# Shaping a nanobody against an EF-hand protein

The target, an EF-hand domain-containing protein from Mortierellaceae (possibly one domain of it): MPLVTPPTLVDEDGALTQECEDALVAIFKKYDSDKDGALSNKELDAFAKDTNGDVFDEDTRTEIKEFLDLDDKGQLTLKGFLQMYNLQTSSEPQETWKDLQKHGYDTKLKLVASRREDNEEKIKPTQNSIATPLKN

The starting nanobody, numbered sequentially rather than by an antibody scheme: EVQLVESGGGLVQTGGSLRLSCTASGSNPRFIFGGWYRQVPGTQYELVAGITFNDTIKYEDSVKGRFTISRDNAKNTLYLQMNSLKPEDTGMYYCAGKPRFFRSKSWGQGTQVTVSS

Computed backbone of the complex, before any changes:
């Protein structure tokens, strides 16, 4: 059982590996809130802001429309999203690793259940001796 | 920083051929898209031919069968072979490279192609 080698992101045929694709599908679904299989402009902007700190510029939006799969409303489909990552990963796989890390994936492509408690700036609420009622 | 340098433009008769070259320089230039664009006066840039890092190619309909895009990764060079040129192909041709989706394209200076009748 190969437990020590981190997964590759593309296979010898240039396709995303299943583990990479599964992670990217999960990320896509996080932003596809109406579950229509495509990202609206607002959803794509949210993805871009979370991943890179800013929305895509107009040239990039044009390139998405020219090279990637869109639905009949011109919105980026899951297929188009995976095409985008296939291109990036084939060219610069480290950029895809950075994106995956931003979305909570570790080097084994496992989603780490983390809240950024170390990034919490507010004073943590103090738990008192007052009994916390167990509400069910 | 990446610089793109174009060459190969010029004046040619209808039916003639030109080969445009675009060489990328700078530290380790890599692009997810490479493309040739042309600008007809008073219009936006139009993609003439594009090639992705994994060799997916797209052509503008008006140039299919006449133009061929190719890439030499060892030389960091993008080519456009233009055959059977028509007066309608006259314009300023630009090479552009997209390093990744979150970065703007890098553009060359442009090279003029003029096709005389």

The site is mostly helical, with hydrophobic target residues such as Phe56, Phe67 and Leu87 alongside acidic Glu63 and Glu95. All structures and binding changes here come from computation, not experiment. Each step mutates the template, the best design so far.

## The loops along target Phe67 and Ser91

What happens with I32H, F33I and K98S? Binder Ile32 grazes target Leu87, Phe33 rests on target Phe67 and Leu87, and Lys98 pairs with target Glu63. Predicted affinity is far lower, and no reliable pose emerges. Losing an aromatic ring and a salt bridge together may be too costly.

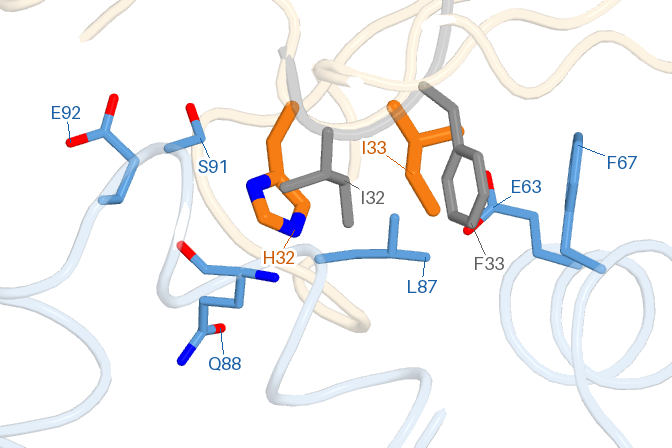
I32H and F33I near target Phe67 and Leu87, with old side chains gray, new ones orange and target residues blue. In every panel, a dashed line is a polar contact in that particular model; the description keeps to bonds found in a majority of the models.

How do T52M and F102Q fare? Binder Thr52 touches target Phe67 and Leu87, while Phe102 nestles against target Ala48, Thr51, Asn52 and Phe56. The predicted effect is strongly negative, leaving the pose uncertain. Glutamine may suit that patch poorly, or methionine may crowd its neighbors.

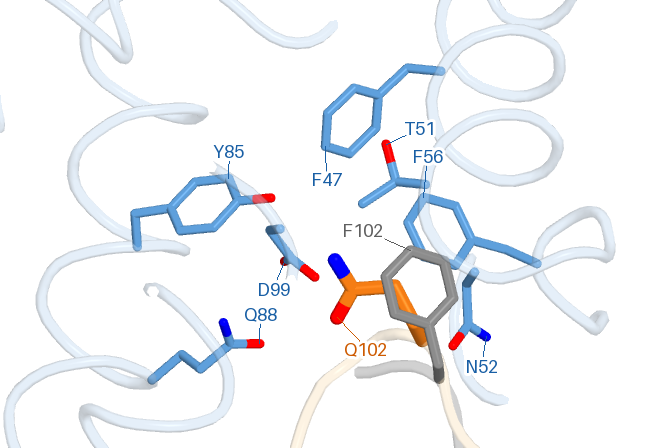
F102Q near target Phe47, Thr51, Asn52 and Phe56.

What about P99T alone, where the binder's proline only brushes target Glu92? Predicted affinity is much lower, with no dependable pose. So faint a contact cannot explain this; proline's rigidity may support this version of CDR3.

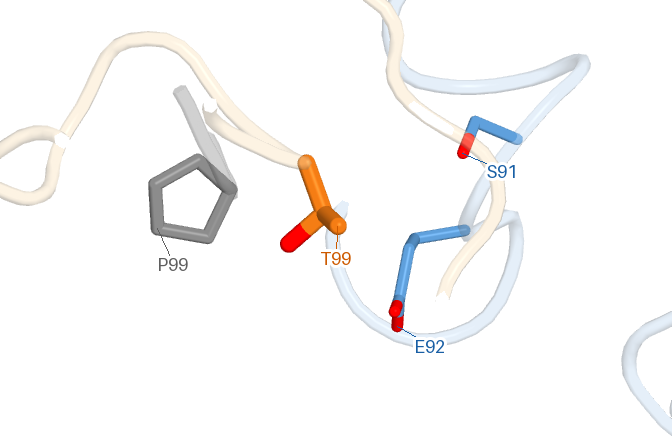
P99T beside target Ser91 and Glu92.

What follows from R30K, G50S and S104R? Binder Arg30 hydrogen-bonds to the target's Ser91 backbone, Gly50 skims target Phe67, and Ser104 hydrogen-bonds to target Asp57. The predicted effect is heavily negative. The pose is unresolved, and lost hydrogen bonds or added bulk could be responsible.

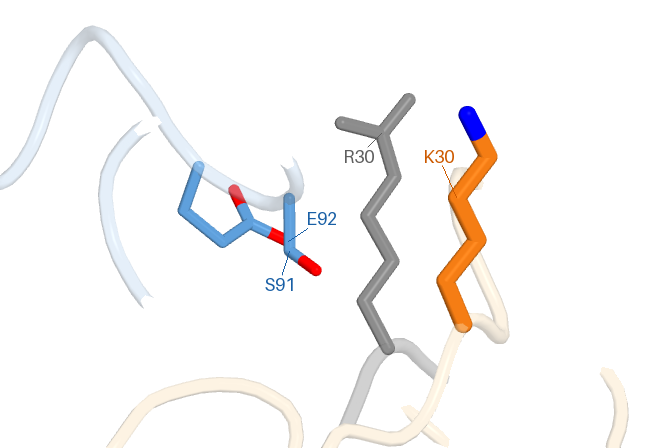
R30K beside target Ser91 and Glu92.

And N54H with S104A, when binder Asn54 leans on target Leu87 and Ser104 bonds to target Asp57? Predicted affinity is again far lower, without a trustworthy pose. Both replacements of Ser104 remove its hydroxyl, which may matter, though neither is tested alone.

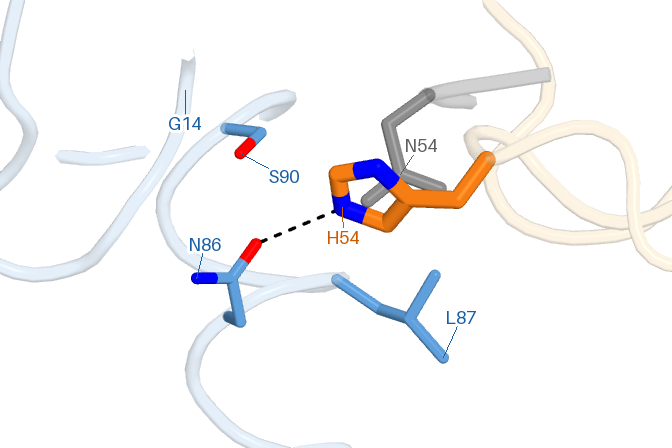
N54H near target Leu87 and Ser90.

## CDR3 and target Gln88, Glu92 and Glu95

What do K58R, P99T and F101I do together? Binder Lys58 lies on target Phe67, Pro99 brushes target Glu92, and Phe101 contacts target Thr60, Leu68 and Met84. Predicted affinity is higher, making this the template. Arg58 keeps the Phe67 contact and Thr99 hydrogen-bonds to Glu92. Ile101 settles against target Phe56, Met84, Tyr85 and Gln88, its backbone bonding to Gln88. Since P99T alone is harmful, threonine apparently depends on its companions, perhaps through a reseated loop.

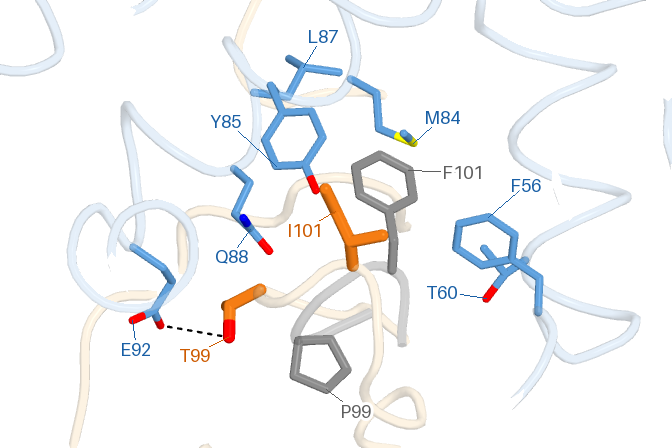
F101I and P99T near target Phe56, Met84, Tyr85, Gln88 and Glu92.

Where do F33M, R100H and I101S lead? Binder Phe33 now covers target Glu63, Phe67 and Leu68, Arg100 pairs with target Glu95, and Ile101 occupies the pocket by target Met84. The predicted effect is sharply negative, and the binder cannot be placed reliably. Serine probably leaves the pocket underfilled, though the other mutations may contribute.

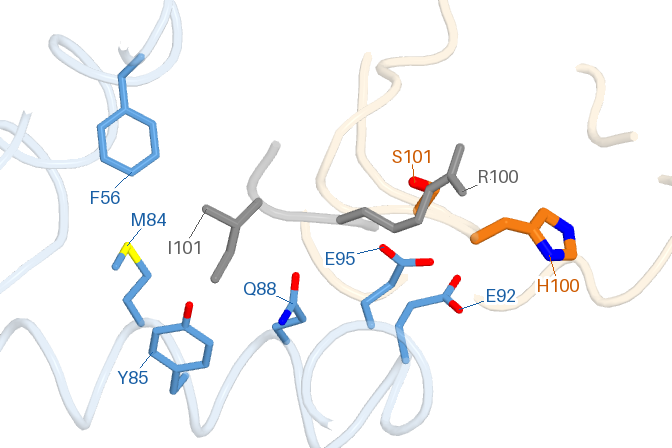
I101S and R100H, laid onto the template's pose, near target Phe56, Met84, Gln88 and Glu95.

What if I101V alone trims one carbon from the side chain facing target Phe56, Met84, Tyr85 and Gln88? Predicted affinity is far lower, with no credible pose. Hydrophobicity seems insufficient here: isoleucine, and earlier phenylalanine, offer a reach that valine lacks.

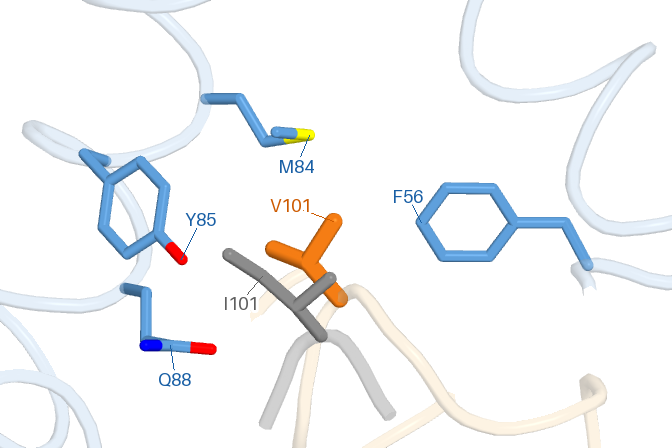
I101V among target Phe56, Met84, Tyr85 and Gln88.

What comes of R100A, given that binder Arg100 touches target Glu92 and forms a salt bridge with Glu95? The predicted effect is positive, and the mutation joins the template. Ala100 fits against target Gln88, Glu92 and Glu95, while binder Arg103 now pairs with both glutamates. A small side chain may let the loop sit more comfortably.

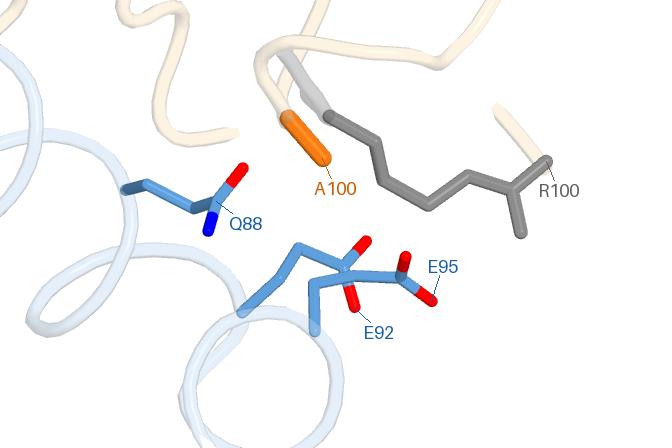
R100A beside target Gln88, Glu92 and Glu95.

## The rim of the interface

How does the design respond to N54D and K105R? Binder Asn54 touches target Leu87, and Lys105 pairs with target Asp59 and Glu63. Predicted affinity is higher, so both carry forward. Asp54 stays on Leu87, while Arg105 keeps both salt bridges and adds packing and a hydrogen bond to the Asp59 backbone. Arginine's broader charged group plausibly helps, though its share is not isolated.

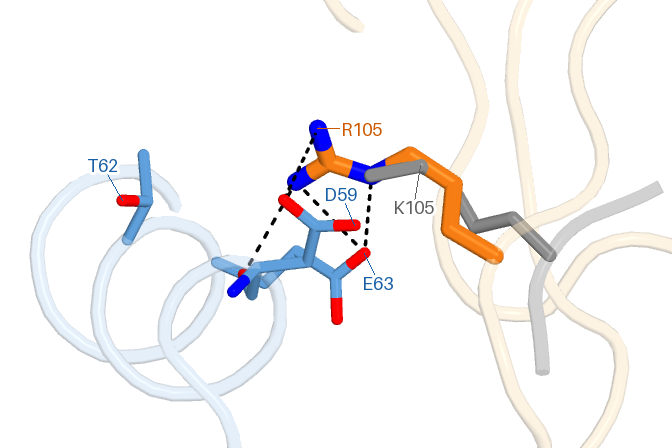
K105R near target Asp59, Thr62 and Glu63.

Does T56I matter, where the binder's threonine just reaches target Phe67 and Gln83? Predicted affinity is about the same, and the template stands. Isoleucine makes equally faint contact, so its extra hydrophobic surface probably goes unused.

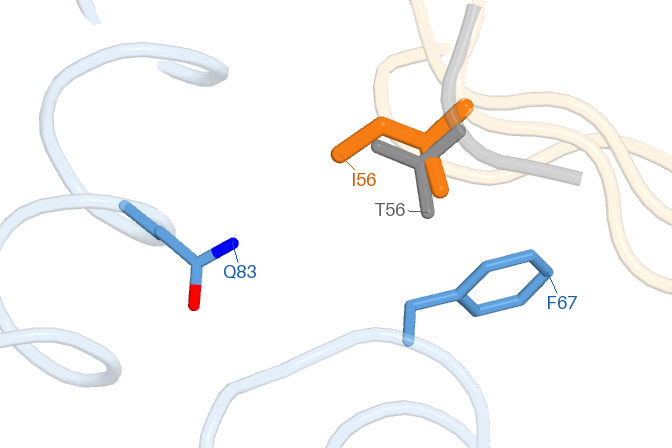
T56I near target Phe67 and Gln83.

What about F53L with R103F? Binder Phe53 rests on target Ser90, and Arg103 forms salt bridges with target Glu92 and Glu95. The predicted effect is positive, giving a new template. Leu53 reaches both Ser90 and Ser91 of the target, and Phe103 lies against Glu95. Closer packing may outweigh the charge pairs, which are probably exposed to water and worth little.

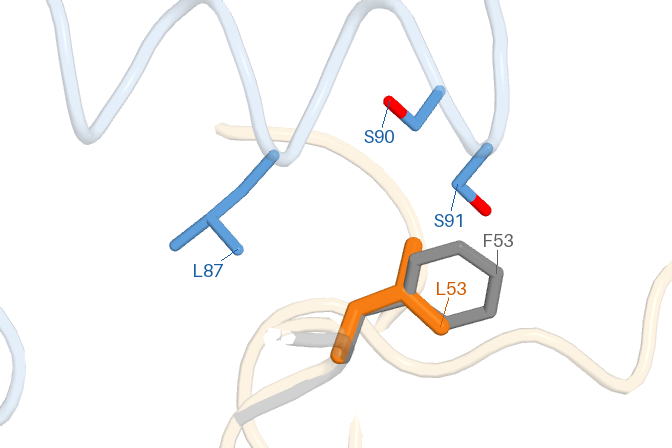
F53L near target Leu87, Ser90 and Ser91.

What happens with I32K and T99P, when binder Ile32 sits on target Leu87 and Thr99 hydrogen-bonds to target Glu92? Predicted affinity is much lower, so the template is kept. The pose shifts, Lys32 finds no lasting partner, and Pro99 only grazes the target. Lysine likely suits Leu87 poorly, and proline cannot donate threonine's hydrogen bond.

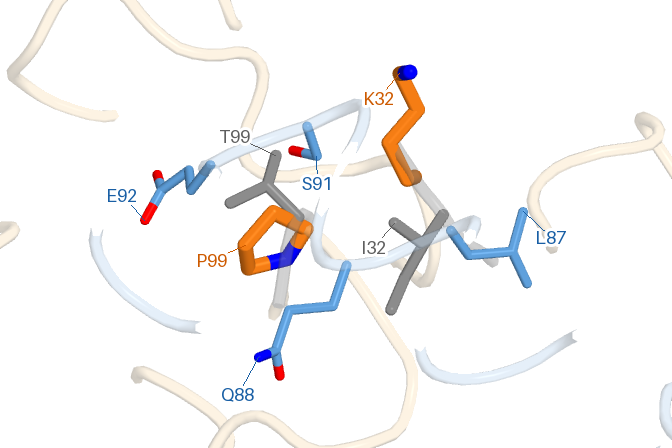
T99P and I32K near target Leu87, Ser91 and Glu92.

How do R30N, T56V and R58G play out? Binder Arg30 hydrogen-bonds to target Ser90 and Ser91, Thr56 skims target Phe67, and Arg58 contacts target Glu66 and Phe67. The predicted effect is roughly neutral, and none is adopted. Asn30 preserves the Ser91 bond through its backbone, while Val56 and Gly58 hardly reach the target. Both arginine side chains appear dispensable here.

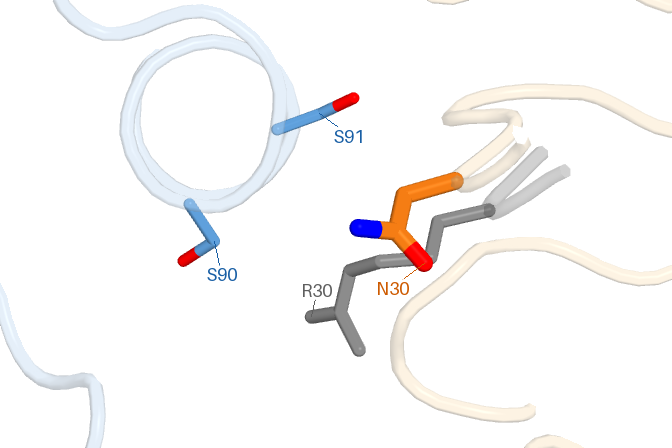
R30N beside target Ser90 and Ser91.

And F31L with K98R? Binder Phe31 has no persistent target contact, whereas Lys98 hydrogen-bonds to target Thr60 and pairs with Glu63. Predicted affinity is essentially unchanged, as is the template. Leu31 also stays clear of the target, and Arg98 keeps both of lysine's bonds, suggesting that either positive residue serves.

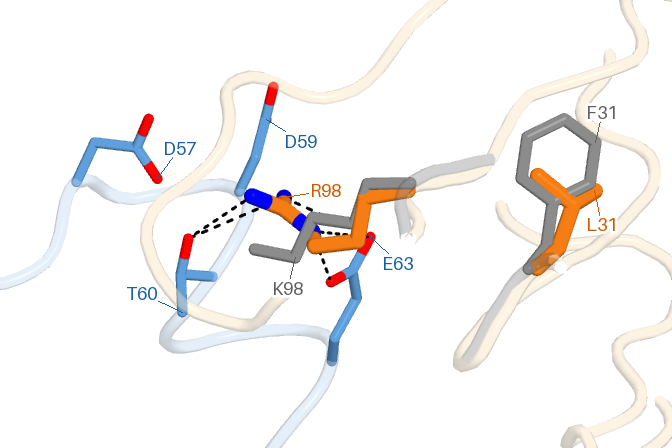
K98R and F31L, shown with target Asp57, Asp59, Thr60 and Glu63.

## What this target wants

The best design carries F53L, N54D, K58R, P99T, R100A, F101I, R103F and K105R: EVQLVESGGGLVQTGGSLRLSCTASGSNPRFIFGGWYRQVPGTQYELVAGITLDDTIRYEDSVKGRFTISRDNAKNTLYLQMNSLKPEDTGMYYCAGKTAIFFSRSWGQGTQVTVSS

Its predicted affinity is far higher than the starting nanobody's, and its interface is modelled with confidence.

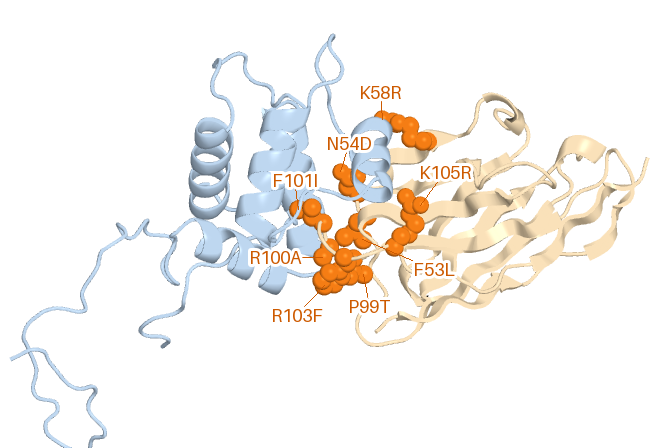
The final complex, with the target pale blue, the binder pale orange and the mutated side chains as orange spheres.

The predictions favor a hydrophobic CDR3 tip, with binder Ile101 against target Phe56, Met84 and Tyr85, and binder Phe102 against target Phe47 and Phe56. Binder Ile32, Phe33 and Thr52 cover the target's Phe67 and Leu87 surface. Positive side chains at binder positions 98 and 105 suit target Glu63 and Asp59.

Near target Glu92 and Glu95, the favored design relies on a small Ala100, packing by Phe103 and a hydrogen bond from Thr99, rather than salt bridges. Binder positions 30, 31, 56 and 58 look tolerant in this design. The predictions argue against shortening Ile101 or introducing Thr99 without its companion mutations and, less certainly, against polar replacements at binder positions 32 and 102.